# Fitting a nanobody to the helical face of an SCP2 domain

The site on this SCP2 domain-containing protein from Alphaproteobacteria posed a problem of mixed chemistry. Its helices presented leucine, isoleucine and methionine side chains alongside arginine, lysine and aspartate. A binder had to cover the greasy surface without leaving the neighbouring charges short of water or polar partners. All structures and effects on binding described here came from prediction, not laboratory measurement.

The target sequence was: MFLKLVEKDERRETLSEMARYLNTNFIISTIDTEYLVNIEKGSVTTVQEGPFVMPSYNFKLTAPKDEWLKFLQPIPQPGSHDIIAMLRRKVLKFDGDLHPLMSHLLYFKLLLASLRPQEKEI

The starting nanobody, 116 residues long, was: QVQLQESGGGLVQPGGSLRLSCAASGDVSRLDVMGWYRQSPGKQRELVATILTFMSPDHVYSVKGRFTISRENAKNAWYLQMNSLKPEDTGVYYCHAYSSAYGDSWGQGTQVTVSS

A model of the two together, with the target as the first chain:
């Protein structure tokens, strides 16, 4: 599901410039599966699939797999289209350091949305 | 759409204080995030402080203990209190709002200069 973040993609290739001072790592959790994402200078360098034993990360985003699948639709419904909306609905939980996320909020929105299928792929 | 207007910037001596204000207008019914960013000379825009209004109680974050963010719901306004200012705090300060309905909104910026 989230392993594709490390794959070459034109949408992601341009994002590094808007976050070129961002060096962080974070976990995306579907509750049953965890993905550790490393970002260096605004580029995703690795994605590792769990399980992990005491992993080190700056922040963690947790939602059920079904909620992530709604977010990842080509054109998601309002309320499932945006991680802040998902947090507001309490279907997404945040843990850890708020600073990396909020300091680059647009970057993370576009990064996660880049996993959505394009219209041609439908 | 939401429009943001900053005020309160200016020139201040080291050790002084400033209070920046942001007033929001337009469709203000659902502001999920309120914040302040700054851009210092030669640096990229960086987060200074933010409020997440939808997490009870409000989740408030500030990069420095000398800076405090607050909001006034009745006026759709939020504030950055900056104390013990240092020359390194010099830069353009932008208010920021985020809505899951409208996305990000930015003010035009207000200059803060800390110089003796």
């Amino acid at each position: 599901m989230f392993l594709k973040l490390v794959e070459k993609d034109e949408r992601r290739e341009t994002l590094s410039e808007m976050a070129r001072y961002l060096n962080t790592n974070f976990i995306i959790s579907t509750i049953d599966t965890e993905y550790l994402v490393n970002i260096e200078k605004g580029s995703v360098t690795t994605v590792q699939e769990g399980p992990f034993v005491m992993p080190s990360y700056n922040f963690k985003l947790t939602a059920p797999k079904d909620e992530w699948l709604k977010f990842l639709q080509p054109i998601p419904q309002p309320g499932s289209h945006d991680i802040i909306a998902m947090l507001r609905r309490k279907v997404l939980k945040f843990d850890g350091d708020l600073h990396p996320l909020m300091s680059h909020l647009l970057y993370f929105k576009l990064l996660l949305a880049s996993l959505r299928p394009q219209e041609k792929e439908i | 759409q939401v429009q943001l207007q900053e005020s309160g910037g200016g020139l201040v001596q080291p050790g002084g204080s400033l209070r920046l204000s942001c007033a929001a207008s337009g469709d203000v019914s659902r502001l999920d995030v309120m914040g302040w960013y700054r851009q210092s000379p030669g640096k990229q825009r960086e987060l200074v402080a933010t409020i997440l209004t939808f997490m009870s109680p409000d989740h408030v974050y500030s990069v420095k203990g000398r800076f405090t963010i607050s909001r006034e719901n009745a006026k759709n306004a939020w504030y950055l209190q900056m104390n013990s200012l240092k020359p390194e705090d010099t830069g353009v300060y932008y208010c920021h709002a985020y809505s899951s309905a409208y996305g990000d909104s930015w003010g035009q910026g207000t200059q803060v200069t800390v110089s003796s």

Numbering runs sequentially along each chain and follows no antibody scheme.

In the starting model, the binder's CDR1 supplied Asp32, which formed a salt bridge with target Arg88. In CDR2, Leu52 lay against target Leu98 and Met102, and Phe54 against target Ile84, Leu87 and Arg88. In CDR3, Tyr98 hydrogen-bonded to target Asp82 and Lys109 while resting on Ile84 and Leu105. The binder's framework also took part, with Leu47 covering target His99, Met102 and Ser103. Each round was compared with the working design, the best one found up to then.

## The CDR3 edge and the aromatic contacts

In round 1, F54T+Y98L was predicted to make binding weaker. The variant could not be placed on the target with confidence, so its new contacts were unknown. The pair removed the CDR2 ring beside target Leu87 and the CDR3 hydroxyl serving target Asp82 and Lys109, and either loss could have been responsible.

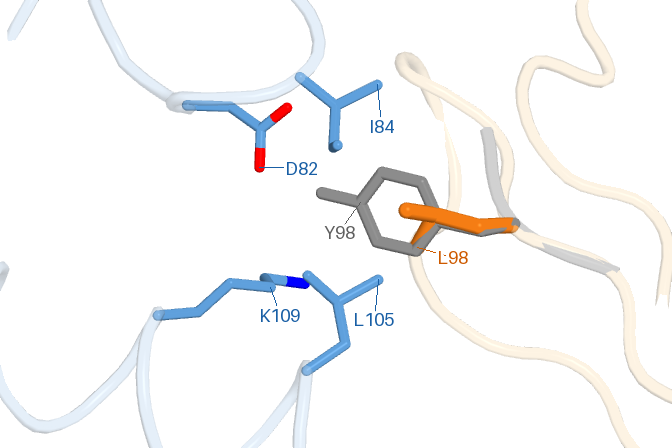
Y98L overlaid on the earlier pose near target Asp82, Ile84, Leu105 and Lys109, with the old side chain gray, the new one orange and target residues blue. Dashes in these pictures mark polar contacts in a single prediction; the text counts only contacts that most of the models share.

The S29P+G103M variant of round 2 seemingly had higher predicted affinity, and it became the working design. In CDR3, Gly103 had only grazed target Lys109, whereas methionine reached target Leu106, a natural hydrophobic partner. Position 29 in CDR1 made no steady contact as serine or proline. Binder Thr53 also gained hydrogen bonds to target Arg88, while Val33 left target Met102. The gain could not be assigned to either replacement alone.

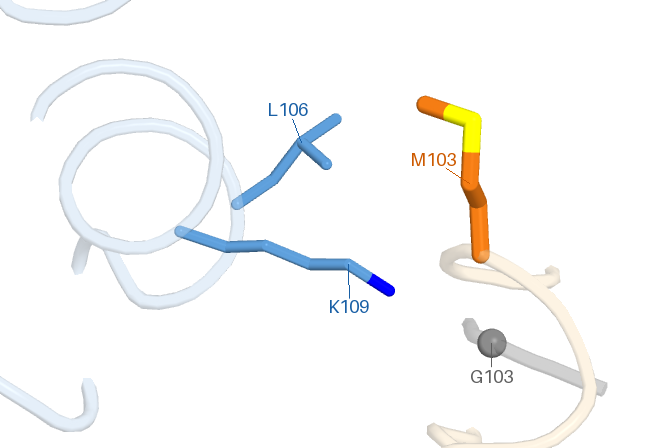
G103M beside target Leu106 and Lys109.

Following Y98E in round 3, the modelled complex was much less stable. Glutamate formed a salt bridge with target Lys109 and still touched Leu105, but gave up the tyrosine's contacts with Asp82 and Ile84. Binder Ser100 and Met103 lost packing too. I inferred that a salt bridge was poor compensation for the ring, particularly with a new negative charge near target Asp82.

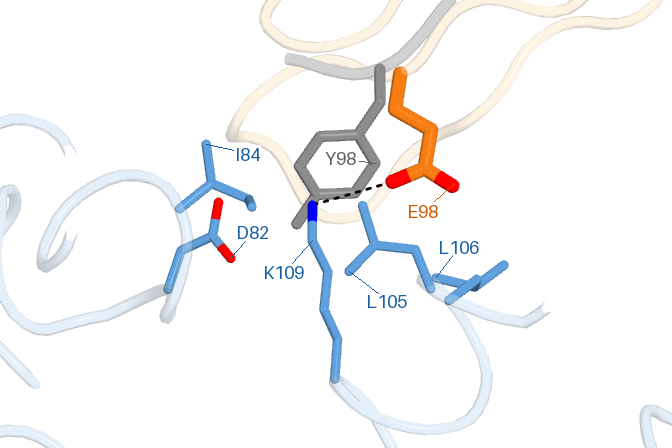
Y98E among target Asp82, Ile84, Leu105, Leu106 and Lys109.

## CDR1 and CDR2 around target Arg88 and Met102

My guess from the prediction was that D32E+V33M, in round 4, weakened binding. Locally it looked reasonable: Glu32 kept the salt bridge and added packing against target Arg88, and Met33 settled on target Leu105, which valine had hardly reached. However, framework Tyr37 lost its hydrogen bond to the backbone of target Met102. The longer CDR1 side chains may have shifted how the binder sat.

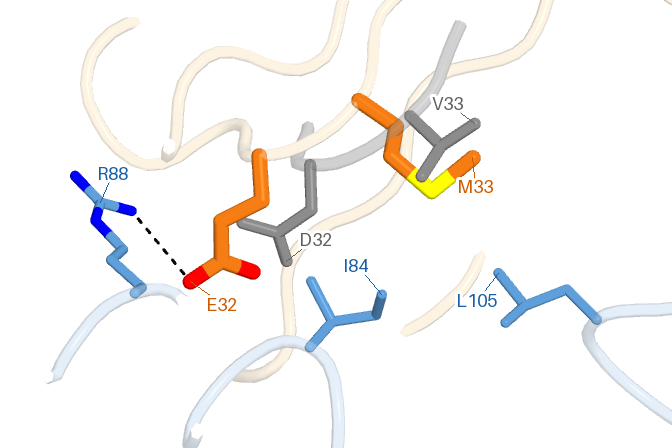
D32E+V33M with target Ile84, Arg88 and Leu105.

The computed outcome of L52W+D104G in round 5 was a destabilized complex. Tryptophan covered the same target residues as leucine, Leu98 and Met102, so its bulk won no new partner. Glycine removed a faint CDR3 contact with target Leu106, and binder Thr53 lost its backbone hydrogen bond to target Arg88. Crowding in CDR2 and a looser CDR3 were both plausible causes.

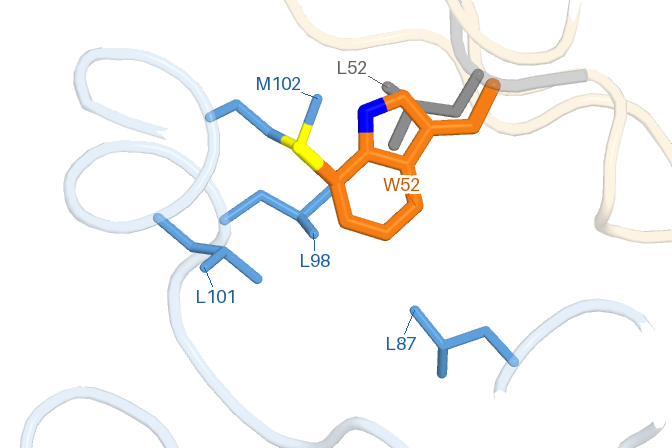
L52W near target Leu87, Leu98, Leu101 and Met102.

In round 6, D32P+L52R was predicted to make binding far weaker, and no reliable pose emerged. Proline removed the carboxylate that had paired with target Arg88, while arginine put a charge where leucine had met target Leu98 and Met102. Either could have been costly.

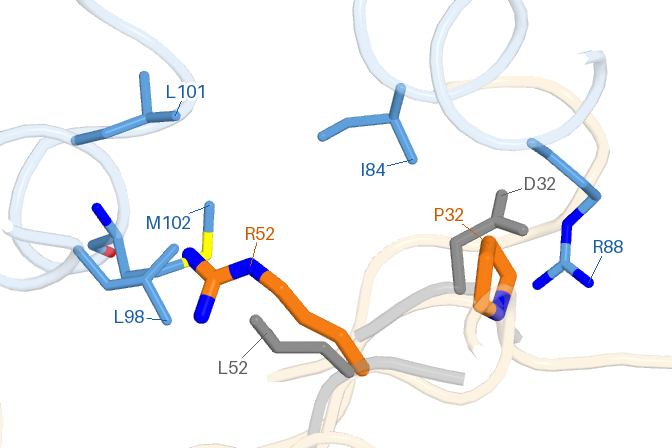
D32P+L52R overlaid on the earlier pose, with target Ile84, Arg88, Leu98, Leu101 and Met102.

Round 7 brought D32R+T50S, whose predicted affinity was much lower. Again the binder's placement was uncertain. Thr50 in CDR2 had only brushed target Met102, so I suspected the charge reversal at binder position 32, which would have set an arginine against target Arg88. The pairing left that unproven.

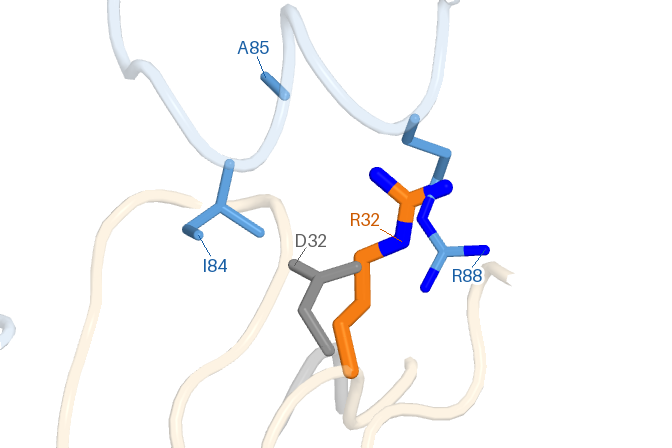
D32R overlaid on the earlier pose, near target Ile84, Ala85 and Arg88.

Following T53H+D104S in round 8, the modelled complex was about equally stable, and the working design was retained. Histidine lost the hydrogen bonds that Thr53 had made to target Arg88, and Ser104 had no steady contact. Those bonds therefore seemed dispensable, perhaps because exposed polar groups are served nearly as well by water.

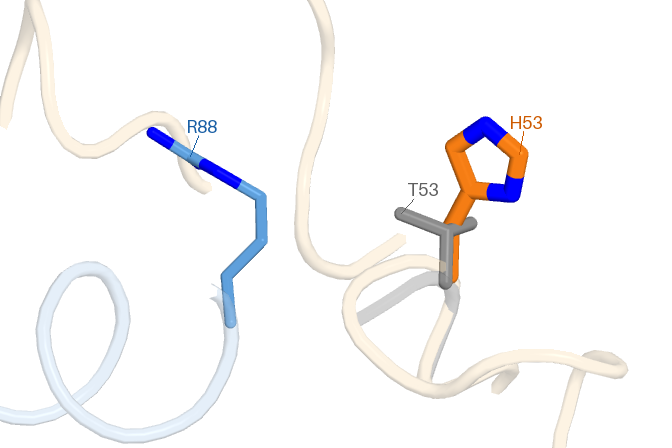
T53H beside target Arg88.

## The target's His81 loop and the adjoining helices

Going by the model, my guess was that S100Y weakened binding in round 9. Ser100 in CDR3 had nestled against target Asp82 and Ala85, with its backbone hydrogen-bonded to His81. Tyrosine lay against target Pro78 and His81 instead, without that bond. Binder Asp104 gained a salt bridge to target Lys109, but Thr53 and Met103 lost their contacts. A small residue apparently let the loop approach more closely.

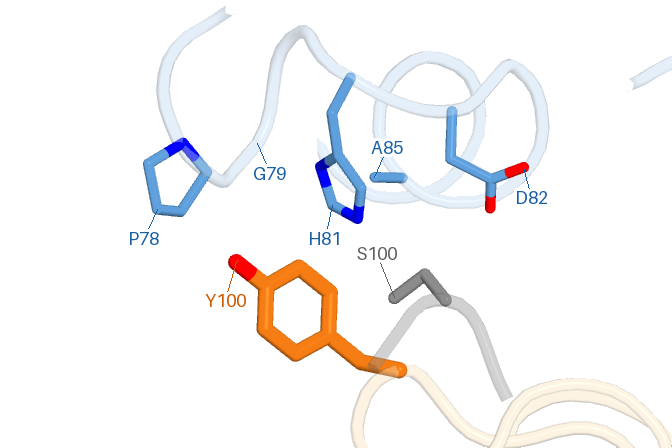
S100Y with target Pro78, Gly79, His81, Asp82 and Ala85.

For F54Y+Y98L in round 10, the computed outcome was severe destabilization, with no trustworthy pose. Leucine at binder position 98 could not reproduce the tyrosine's hydrogen bonds to target Asp82 and Lys109, and Tyr54 added a hydroxyl to a ring that had sat in largely nonpolar surroundings. Y98L had now appeared in two setbacks, though never alone.

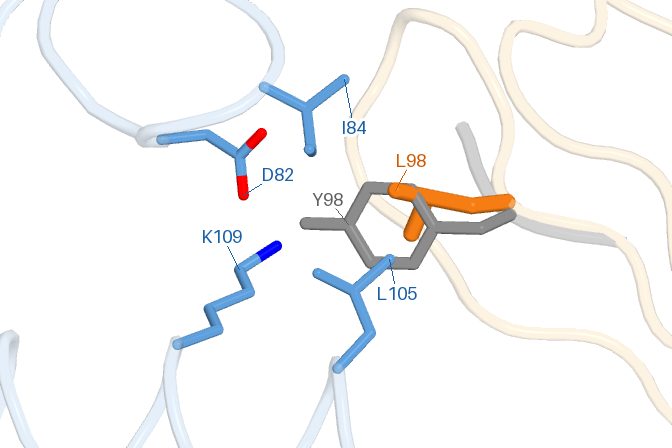
Y98L overlaid on the earlier pose, with target Asp82, Ile84, Leu105 and Lys109.

In round 11, L52A made predicted binding little different and was not adopted. Alanine lost target Leu98 and scarcely reached Met102, but binder Val33 and Phe54 picked up packing on Met102, and Val33 on target Leu105 as well. The neighbours seemed able to make up for the missing leucine.

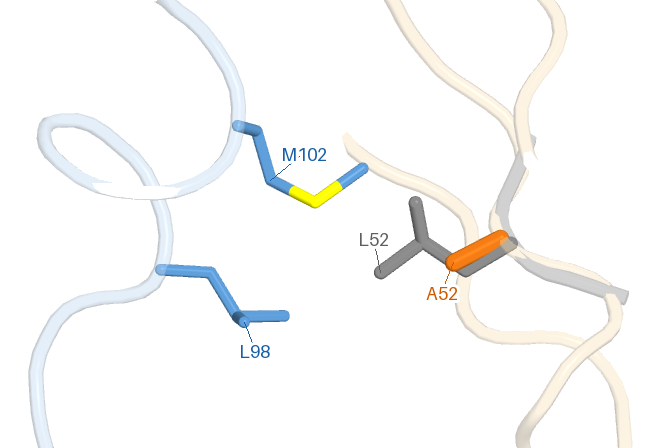
L52A facing target Leu98 and Met102.

The F54L variant of round 12 appeared to have far lower affinity in the model. Leucine touched the same target residues, Ile84, Leu87 and Arg88, so the identity of its partners did not explain the drop. Farther away, binder Tyr98 and Ser100 stopped packing against target Asp82, and Thr53 lost its backbone bond to Arg88. I inferred that the flat ring, which can lie along an arginine, helped seat the whole interface.

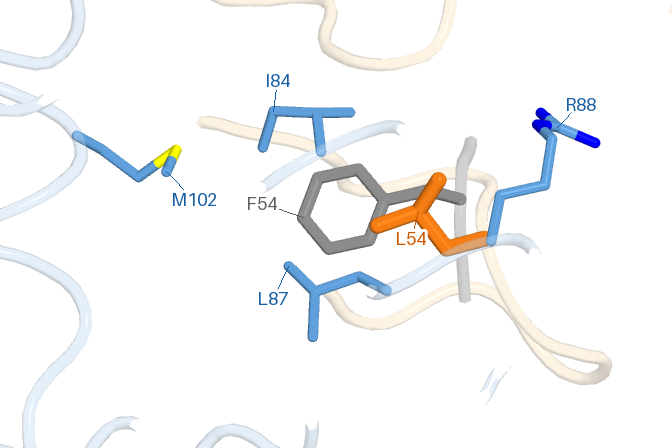
F54L among target Ile84, Leu87, Arg88 and Met102.

Following R30S+A101D in round 13, the modelled complex was more stable, and both replacements entered the working design. Arg30 in CDR1 had pressed against target Arg88, positive charge beside positive charge, whereas serine stayed clear. In CDR3, Asp101 lightly touched target His81, where alanine had made no steady contact. Relief of repulsion was an appealing explanation, although the aspartate may have contributed.

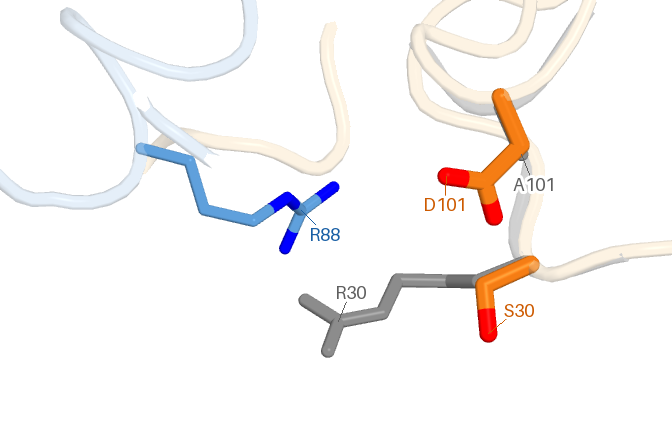
R30S+A101D, with target Arg88.

## The patch around target Leu98 and Met102

My reading of the prediction for round 14 was that T50F strengthened binding, and it was carried forward. Threonine had packed only against target Met102, while phenylalanine spanned Met102 and Leu98. Binder Leu52 and Tyr61 gave up target Leu98 as His59 gained it, and Ser100 acquired a hydrogen bond to target Arg88. The gain belonged to this one replacement, probably because the ring buried more hydrophobic surface.

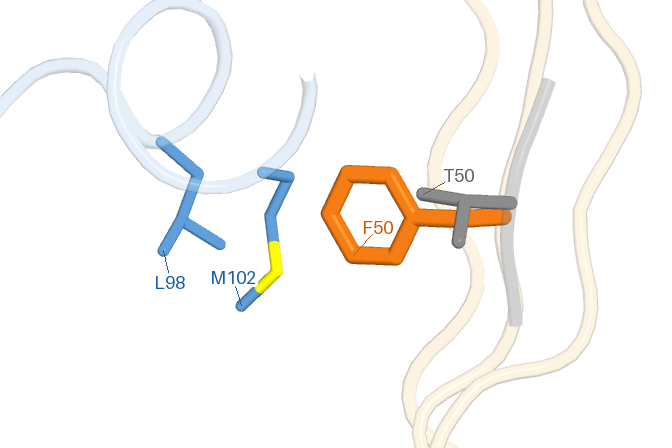
T50F against target Leu98 and Met102.

The computed outcome of F50E+M103I in round 15 was a strongly destabilized complex. Glutamate kept target Met102 but lost Leu98, and Ile103 did not hold methionine's contact with target Leu106. Framework Tyr37 and Leu47 also let go of target Met102, and renewed bonds from Thr53 to target Arg88 did not compensate. A carboxylate on the greasy patch was my main suspect, though it was not tested alone.

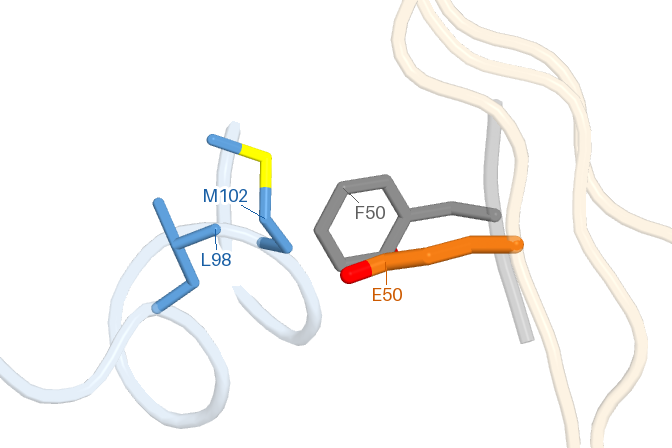
F50E beside target Leu98 and Met102.

In round 16, L52F+M103G was predicted to make binding stronger, giving a new working design. Leu52 had by then been packing only on target Met102. Phenylalanine kept that contact and reached target Leu87 and Phe94, while binder Met55 also settled on Leu87. Restoring Gly103 gave up target Leu106, which suggested that this contact was not essential. The ring probably drove the gain. Tryptophan had not reached these partners, so shape or the presence of Phe50 may have mattered more than size.

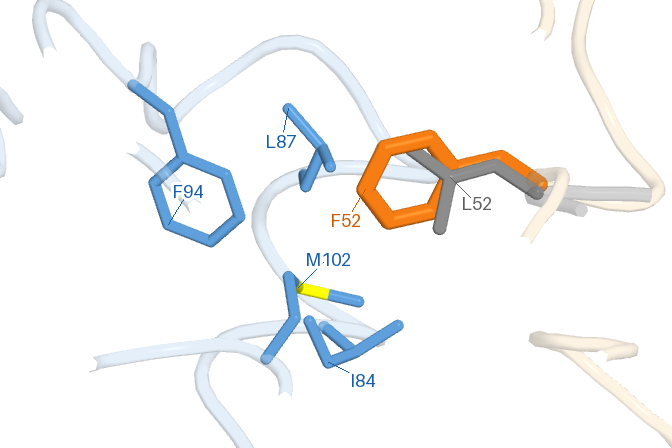
L52F with target Ile84, Leu87, Phe94 and Met102.

## The polar rim from target Asp82 to Arg88

The L31I+T53S variant of round 17 seemingly had about the same predicted affinity and was not kept. Both binder positions, one in CDR1 and one in CDR2, only skimmed target Arg88 before and after. Conservative replacements at the margin apparently had little to disturb.

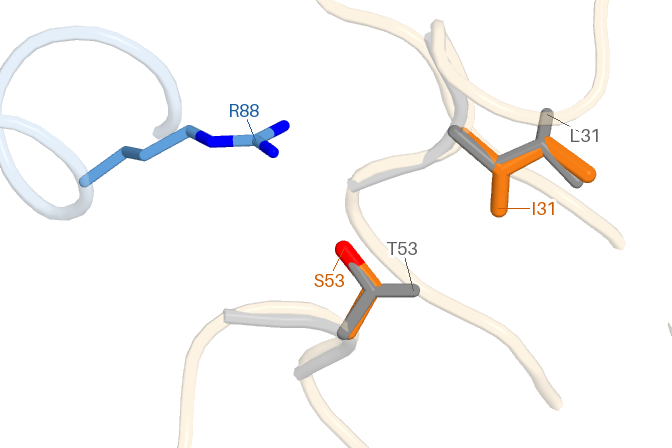
L31I+T53S near target Arg88.

Following P29W+Y98I in round 18, the modelled complex was less stable. Trp29 lost proline's faint contact with target Arg88. Ile98 barely reached target Leu105 and Lys109, abandoning Asp82 and Ile84, and binder Ser100 lost its backbone hydrogen bonds to target His81 and Lys109. The contacts pointed toward position 98, where hydrophobicity alone seemed insufficient, but the replacements were not separated.

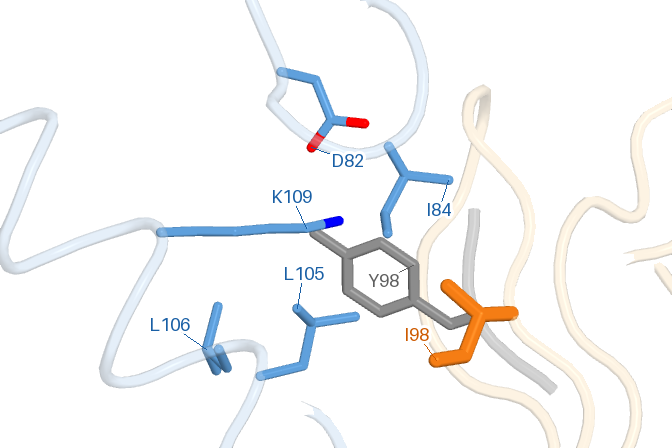
Y98I among target Asp82, Ile84, Leu105, Leu106 and Lys109.

In round 19, my guess from the model was that F54Y+Y98H weakened binding. Tyr54 kept target Leu87 and Arg88 but lost Ile84. His98 touched target Leu105 and hydrogen-bonded to Lys109, yet no longer engaged Asp82 or Ile84. Binder Ser100 and Asp101 lost bonds to target Lys109 and His81, respectively, and new contacts from Pro29, Phe52 and Ser100 did not make up the difference. Keeping both positions aromatic was apparently not enough.

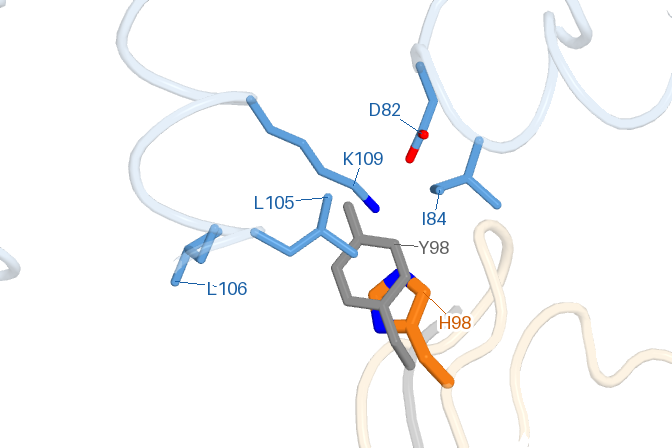
Y98H with target Asp82, Ile84, Leu105, Leu106 and Lys109.

## What the target asks of a binder

The best design came from round 16 and differed from the start by S29P+R30S+T50F+L52F+A101D. It was predicted to bind far better, with a confidently modelled interface.

Its sequence was: QVQLQESGGGLVQPGGSLRLSCAASGDVPSLDVMGWYRQSPGKQRELVAFIFTFMSPDHVYSVKGRFTISRENAKNAWYLQMNSLKPEDTGVYYCHAYSSDYGDSWGQGTQVTVSS

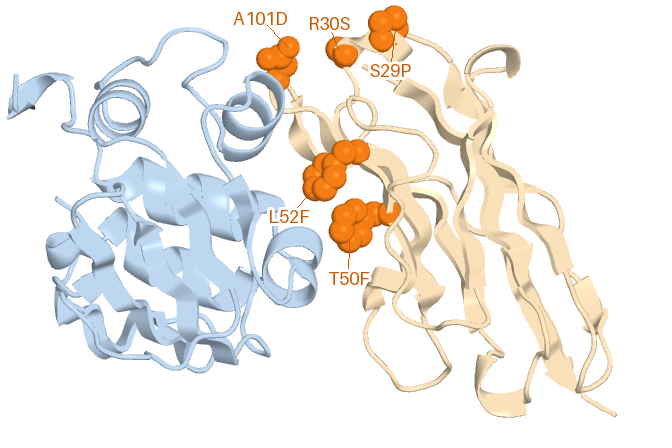
The whole final complex, with the target pale blue, the binder pale orange and side chains that differ from the start as orange spheres.

The predictions favored phenylalanines at binder positions 50, 52 and 54, covering target Ile84, Leu87, Phe94, Leu98 and Met102, with Val33 and framework Leu47 also closing over Met102. The evidence was most direct for Phe50 and Phe54, whose positions were each tested alone. At the polar edge, they favored Tyr98, whose ring covered target Ile84 and Leu105 while its hydroxyl reached Asp82. They also favored a small residue at binder position 100 and, on evidence from paired replacements, Asp32 opposite target Arg88 and Asp101 beside target His81.

The models argued against positive charge near target Arg88, charged side chains on the Leu98 and Met102 patch, bulk at binder position 100, and any tested substitute for Phe54 or Tyr98. Peripheral binder positions such as 31 and 53 appeared more forgiving. Overall, they favored well-fitted rings over the hydrophobic centre, with compatible polar groups at its rim.